Changing a minibinder against the Inhibitor I9 domain of Arabidopsis thaliana subtilisin-like protease SBT2.2

Target: VYIVTLRQASSLHLFQQEAEEVKRVRDQSKHGDTSKFTRPKLQPRNISRSRYWRSRRSAIAQAHDSLLRNALKGEKYIKLYSFHYLINGFAVFVSSQQAETLSRRREVANIVLDFSVRTA

Starting binder, 94 residues: SSISLREALEKIDEALEEIDEYLEENDGDVPEELMDEFFKLMKLALELANPFLAKIMYKSFKEFKKKFLKKAKKNKKKYKKEFKKIEKEFKKVS

The two are predicted to dock like this:
């Protein structure tokens, strides 16, 4: 398993720009019937924040899937998780040769092997 | 009884999303247990990170620190101390 970090900004760095876009979309949605679908998961008034993070996470994960599909065309791999907030990157099960192929992509900033800290 | 770098980063992402929701939606009143978990996970991830990954993580960590301390209502002195501890961990990896 490898952890692939991308050069593109994480959700944290894009938050302010995306918050303005979400505000604009929300203002437009006031003319539609969206109140029932905007109930927040933790608090009803804040569902648009939860929707923002789900949408941002989904868009970043789709970009990760496209990168893997294009870089490893026709090859088998398993994406385990897409990181979006602290880093923009993903965890993937691939061979060392496939990791080398990914490392040559312009989008890829870093690749590390996944390993554990022993606690006992 | 171990945690992988992937598992630590995954849990950090989830914690940051939840912290952000509290900062924006609960008037900056973030549960202390959630912040304690975030700091613990950051330390674990930095024990496993290499210098390149740590450098990328540090950029986002600094931006999160600025956002958090601006919006947080409680325990700012405790959290400033905890952020400093994590910044020391970043220096050790670098």
């Amino acid at each position: 398993v490898y952890i692939v970090t991308l050069r593109q900004a994480s959700s944290l760095h894009l938050f302010q720009q995306e918050a303005e876009e979400v505000k604009r979309v929300r203002d437009q949605s006031k003319h539609g019937d969206t109140s029932k679908f905007t109930r927040p998961k933790l608090q009803p008034r804040n569902i648009s924040r939860s929707r923002y993070w789900r949408s941002r996470r989904s868009a970043i994960a789709q970009a990760h899937d496209s990168l893997l599909r294009n870089a490893l065309k026709g090859e088998k791999y398993i994406k385990l998780y897409s990181f979006h907030y602290l880093i923009n990157g993903f965890a993937v099960f691939v061979s060392s040769q496939q990791a080398e192929t990914l490392s040559r992509r312009r989008e890829v900033a870093n690749i590390v092997l996944d390993f554990s800290v022993r606690t006992a | 009884s171990s945690i992988s770098l992937r598992e630590a980063l995954e849990k950090i992402d989830e914690a940051l999303e939840e912290i952000d929701e509290y900062l924006e939606e609960n008037d900056g009143d973030v549960p202390e247990e959630l912040m304690d978990e975030f700091f613990k996970l950051m330390k674990l991830a930095l024990e496993l990170a290499n210098p390149f990954l740590a450098k990328i993580m540090y950029k986002s960590f600094k931006e999160f620190k600025k956002k958090f301390l601006k919006k947080a209502k409680k325990n700012k002195k405790k959290y400033k101390k905890e952020f400093k501890k994590i910044e020391k961990e970043f220096k050790k990896v670098s």

The site includes the target's strand around Val117, its loop from His84 to Ile87, and neighboring helices bearing Leu12, Arg49 and Trp53. The binder meets it with a short strand and three helices. All structures and outcomes here are computed, not measured, with each effect reflecting a model's assessment of the predicted interface. Each trial is compared with the working design, the best so far.

1. What follows from Asp13→His, Glu17→Gln and Ser60→Val? In helix 1, Asp13 hydrogen-bonds to the target loop's backbone and Glu17 forms a salt bridge with target Arg57. Ser60, in helix 3, hydrogen-bonds to target Ser10 and Leu86. Result: Computed binding is about the same, and the working design stays. His13 still bonds to the loop and Gln17 to target Arg57, which may preserve the fit, while Val60 trades hydrogen bonds for nonpolar contact.

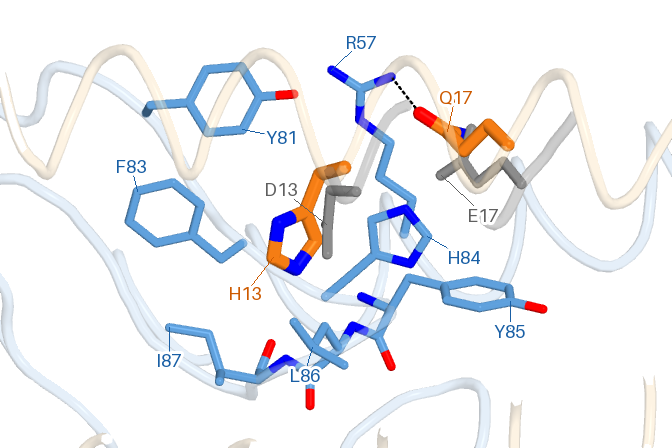
Asp13→His and Glu17→Gln near target Arg57 and His84 to Ile87, with old side chains gray, new ones orange and target residues blue. Only one of the repeated predictions is pictured each time, with dashes for its possible hydrogen bonds; only those that persist from model to model count as bonds in the text.

2. What do Arg6→His and Ile56→Gln do? Arg6, in helix 1, forms a salt bridge with target Asp114, and Ile56, in helix 3, rests against target Thr5 and Ile87. Result: The variant is predicted to bind about as well, and neither change is kept. His6 hydrogen-bonds to Asp114, perhaps compensating for the salt bridge, and Gln56 retains only Thr5.

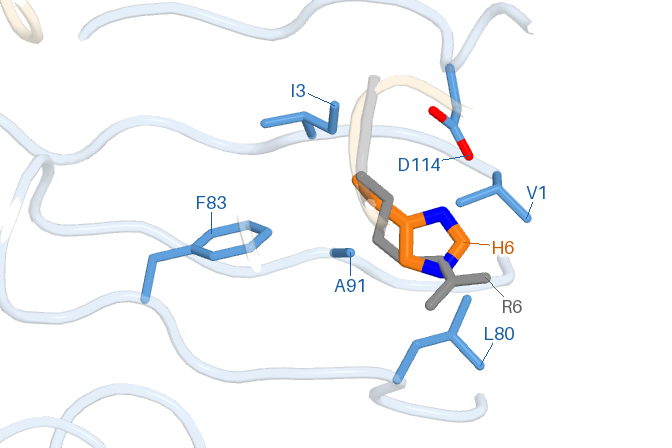
Arg6→His near target Ile3, Leu80, Ala91 and Asp114.

3. How do Ser4→Thr, Glu17→Asn and Glu21→Tyr fare? Ser4, in the strand, grazes target residues 114 to 116. Glu17 bonds to target Arg57 and His84, and Glu21 to target Ser50. Result: Computed binding holds roughly level, so nothing is adopted. Thr4 gains a hydrogen bond to target Asp114, possibly offsetting the lost bonds to Arg57 and Ser50.

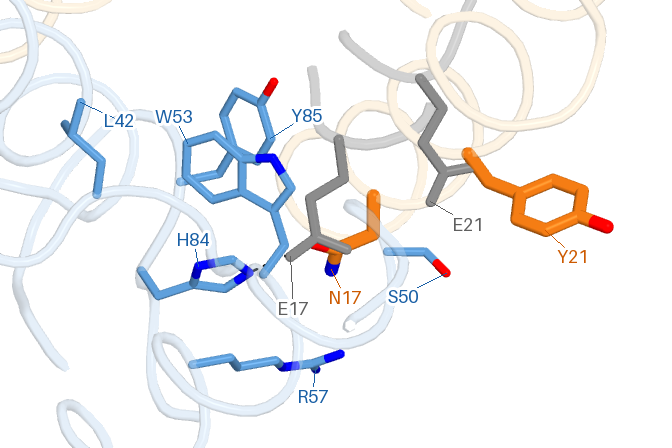
Glu17→Asn and Glu21→Tyr near target Ser50, Arg57 and His84.

4. What about Ser2→Arg, Asn26→Phe and Leu69→Met? Ser2 lightly brushes the target strand, while Asn26, in a loop, and Leu69, in helix 3, lie off the interface. Result: Computed binding hardly moves, and the working design stands. Arg2 lies against target Ser116 and Arg118, where like charges may cancel the benefit of closer packing.

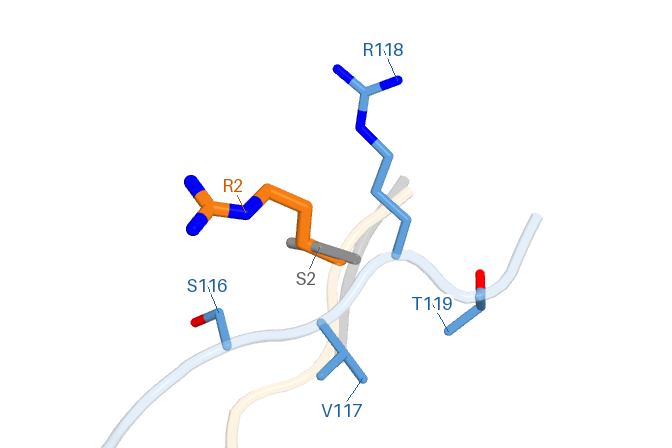
Ser2→Arg beside target Ser116 to Thr119.

5. What happens with Ile3→Arg, Asp13→Ile and Asp20→Leu? The binder's Ile3 pairs its backbone with target Val117, Asp13 bonds to the target loop, and Asp20 touches target Trp53 and Tyr85. Result: The variant is predicted to bind far worse and is dropped. The binder sits differently, and none of the three new residues keeps a lasting contact. Lost hydrogen bonds are a plausible cause, but no single change is isolated.

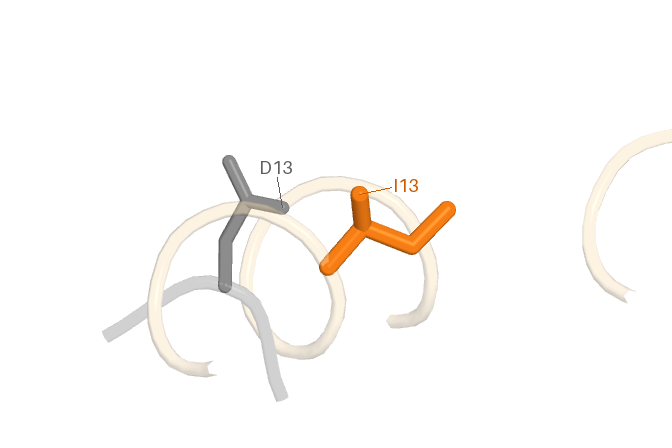
Asp13→Ile, with the earlier binder overlaid on the new pose.

6. What comes of Ser2→Ile, Asp13→Glu and Glu63→Arg? Ser2 skims the target strand, Asp13 bonds to the target loop, and Glu63, in helix 3, touches target Leu12. Result: Computed binding is essentially unchanged, and none is kept. Glu13 preserves the loop bonds, suggesting that a longer carboxylate can fit. Ile2 meets target Ser116, and Arg63 bonds to target His13 and Gln16.

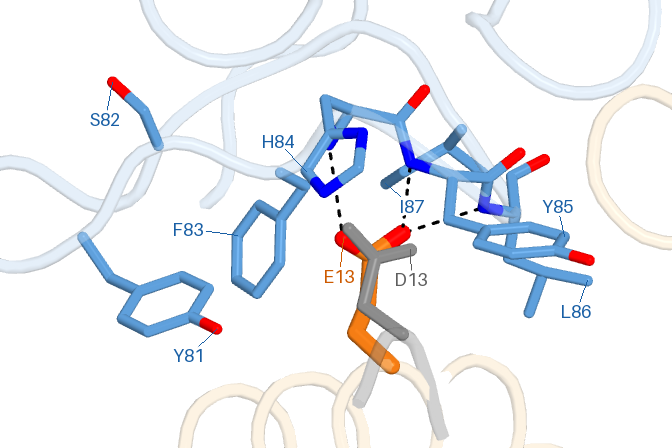
Asp13→Glu beside target Phe83 to Ile87.

7. How does the binder respond to Leu48→Trp, Asn50→Met and Leu53→Met? Leu48, in helix 2, covers target Phe115 to Val117. Just beyond it, Asn50 touches target Val112 and Leu53 touches target Ile87. Result: It is predicted to bind similarly, and the changes are set aside. Trp48 and Met50 reach much the same partners while Met53 shifts to target Ile3, apparently an even exchange of packing.

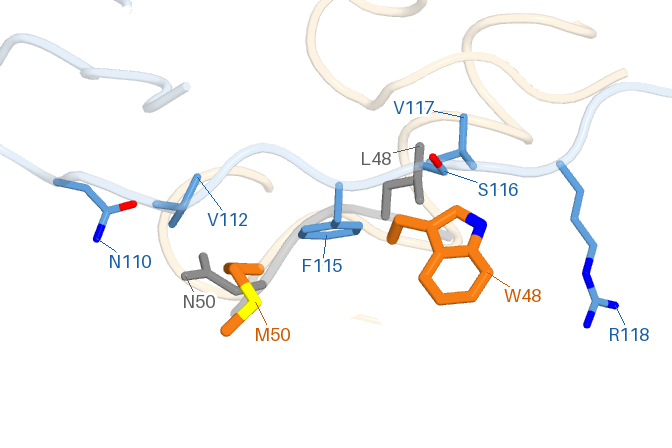
Leu48→Trp and Asn50→Met near target Val112, Phe115 and Val117.

8. What is the effect of Arg6→Lys, Glu47→Lys and Ile56→Gln? Arg6 pairs with target Asp114, Glu47 in helix 2 grazes target Val117, and Ile56 meets target Thr5 and Ile87. Result: Computed binding stays about level, leaving the working design in place. Lys6 loses the salt bridge but still touches target Leu80 and Ala91, so the charge pair may be dispensable.

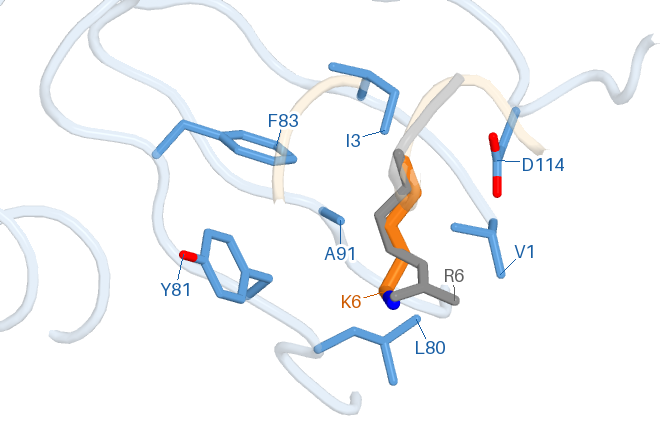
Arg6→Lys near target Leu80, Ala91 and Asp114.

9. What do Arg6→His, Leu23→Val and Leu48→Phe produce? Arg6 pairs with target Asp114, Leu23 in helix 1 has no regular target partner, and Leu48 covers target Phe115 to Val117. Result: Computed binding goes up, and all three enter the working design. His6 hydrogen-bonds to Asp114, and Phe48 lies against Phe115 and Val117. Similar contacts brought no gain in trials 2 and 7, so they do not readily explain this one.

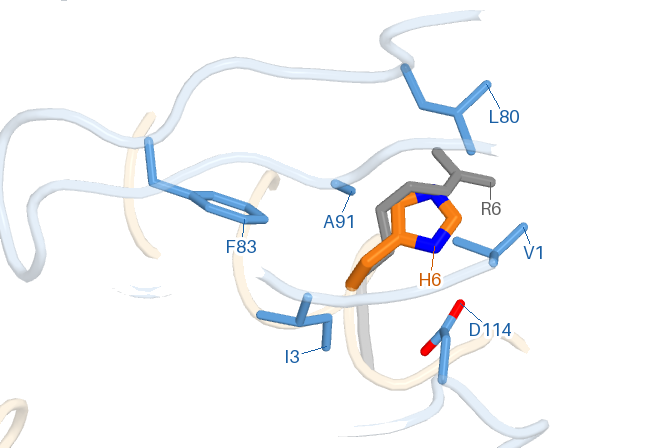
Arg6→His near target Ile3, Ala91 and Asp114.

10. What follows from Asp13→Glu, Phe48→Leu and Phe64→Leu? Asp13 bonds to the target loop, Phe48 touches target Phe115 and Val117, and Phe64, in helix 3, leans on target Tyr85. Result: This version is predicted to bind worse and is discarded. Glu13 and Leu48 keep their predecessors' partners, but Leu64 leaves Tyr85. That lost aromatic contact is a reasonable suspect, though it is not tested alone.

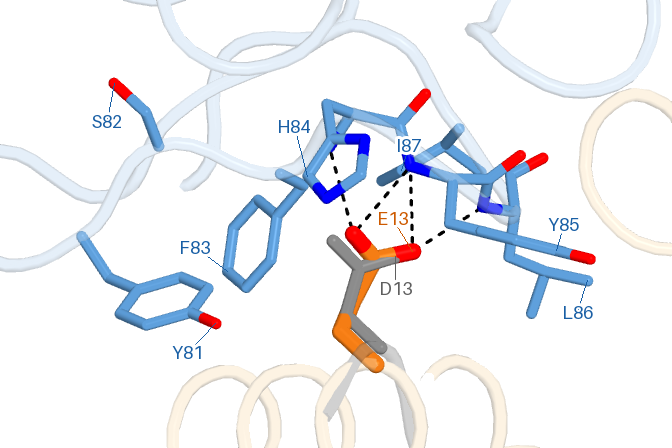
Asp13→Glu near target Tyr81, Phe83 and Tyr85.

11. What does Ser2→Tyr do? Ser2 now touches Arg118 in the target strand. Result: Computed binding goes up slightly, and Tyr2 is carried forward. It contacts target Val117 as well as Arg118, so its broad ring probably helps by covering more of the strand.

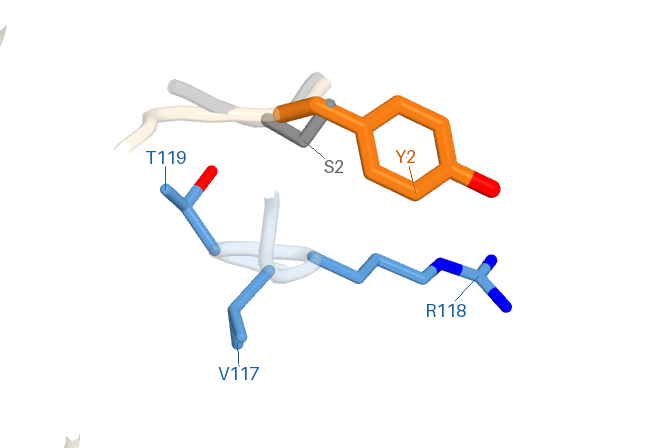
Ser2→Tyr beside target Val117, Arg118 and Thr119.

12. How do His6→Lys and Phe48→Leu fare? His6 contacts target Ile3, Ala91 and Asp114, while Phe48 now touches only target Val117. Result: The variant is predicted to bind better and becomes the working design. Lys6 lies along target Leu80 and Ala91, and the restored Leu48 spans target Phe115 to Val117. These flexible side chains may fit more closely here, although their contributions cannot be separated.

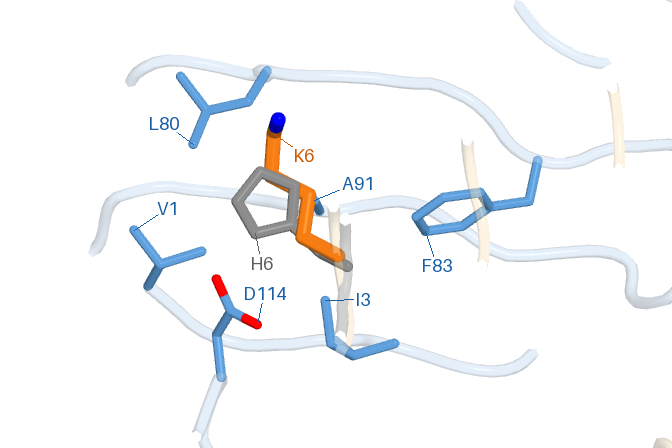
His6→Lys near target Leu80, Ala91 and Asp114.

13. What happens with Glu63→Asp? Glu63 rests against target Leu12. Result: Computed binding goes down, so Glu63 stays. The shorter Asp63 still touches Leu12 and adds a hydrogen bond to target His13, so the contacts leave the decline unexplained.

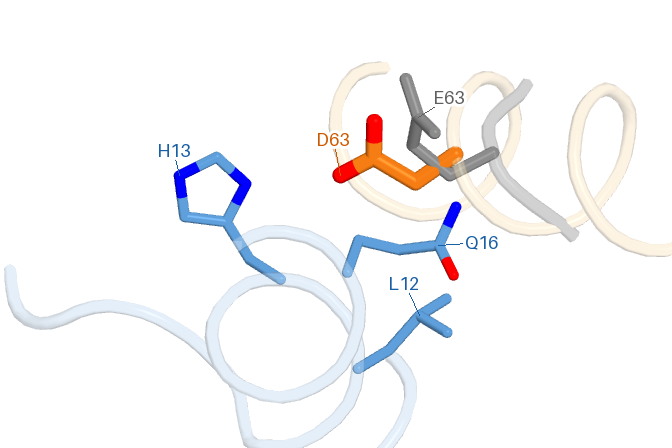
Glu63→Asp near target Leu12, His13 and Gln16.

14. What does Ile56→Gln do alone? Ile56 sits against target Thr5 and Ile87. Result: The binder is predicted to bind about equally well, and Ile56 remains. Gln56 keeps only Thr5, suggesting that this position's contact with Ile87 contributes little.

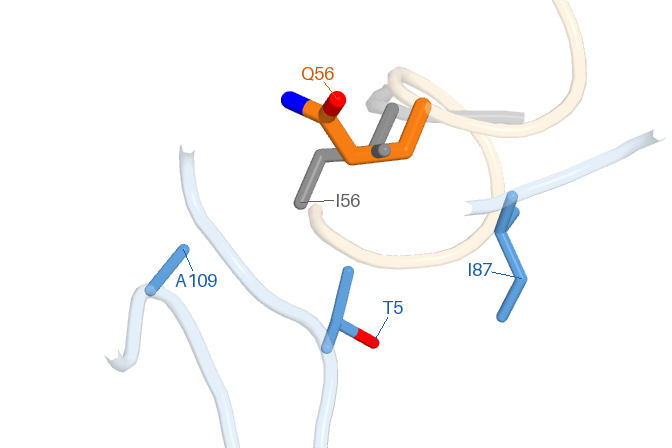
Ile56→Gln near target Thr5, Ile87 and Ala109.

15. What comes of Asp13→Leu? Asp13 hydrogen-bonds to the backbone of target His84, Tyr85 and Leu86. Result: Computed binding goes down sharply, and Asp13 is retained. The binder takes another pose, with Leu13 out of regular contact. Leucine is close to aspartate in size, but its side chain cannot hydrogen-bond, which probably removes an anchor.

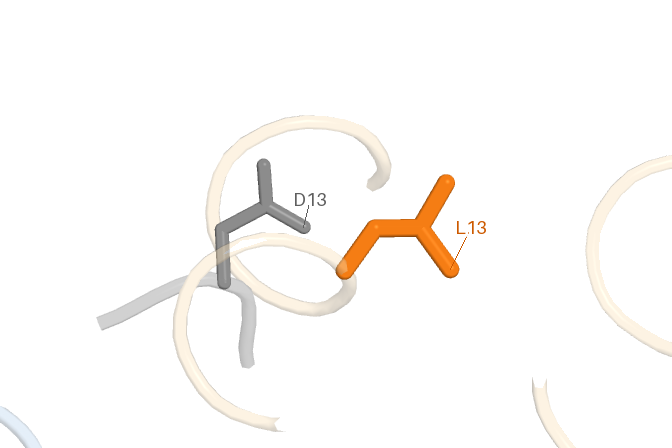
Asp13→Leu, with the earlier binder overlaid on the new pose.

16. What about Phe52→Gln, Lys67→Leu and Ile86→Val? In helix 3, Phe52 touches target Asn110 and Lys67 sits near target Arg49, which is also positive. The binder's Ile86, in helix 4, lies off the interface. Result: The variant is predicted to bind slightly better, and all three are kept. Gln52 still meets Asn110, and Leu67 settles against target Phe15 and Arg49. Replacing repulsion with packing may help, though that change is not isolated.

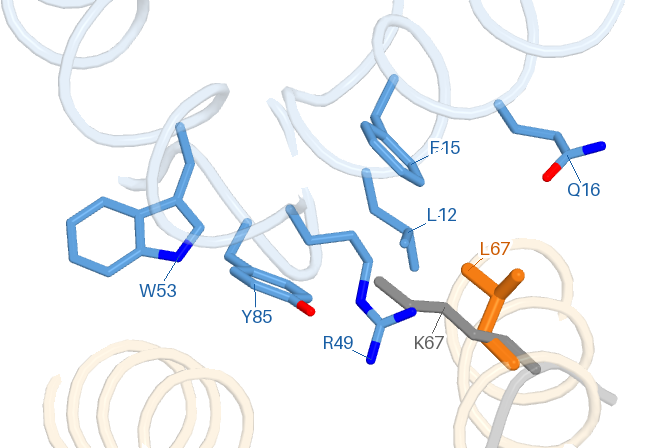
Lys67→Leu near target Phe15 and Arg49.

The best design comes from trial 16 and is predicted to bind far better than the start. It carries Ser2→Tyr, Arg6→Lys, Leu23→Val, Phe52→Gln, Lys67→Leu and Ile86→Val.

Final binder: SYISLKEALEKIDEALEEIDEYVEENDGDVPEELMDEFFKLMKLALELANPQLAKIMYKSFKEFKKLFLKKAKKNKKKYKKEFKKVEKEFKKVS

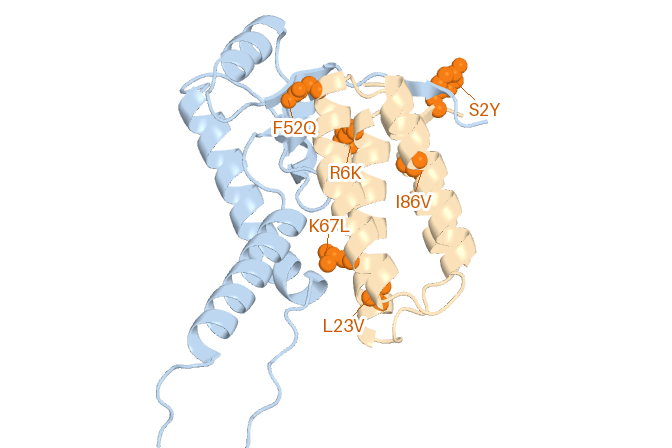
The final complex, with the target pale blue, the binder pale orange and side chains that differ from the start as orange spheres.

Above all, the predictions favor a side chain at binder position 13 that hydrogen-bonds to the target's His84 to Ile87 backbone. Aspartate does this, and histidine and glutamate can be tolerated alongside other changes. Around it, binder Ile12, Leu16, Met42 and Met57 provide a nonpolar setting for target Leu86.

The modelled interface also pairs the backbone of binder residues 1, 3 and 5 with target Thr119, Val117 and Phe115, with a small gain from tyrosine at position 2. Grouped changes support Lys6 with Leu48 and, more tentatively, a nonpolar residue at 67 near target Arg49. Position 56 accepts isoleucine or glutamine.

The predictions argue against a nonpolar residue at binder position 13, shortening Glu63 to aspartate, and possibly giving up the ring of Phe64.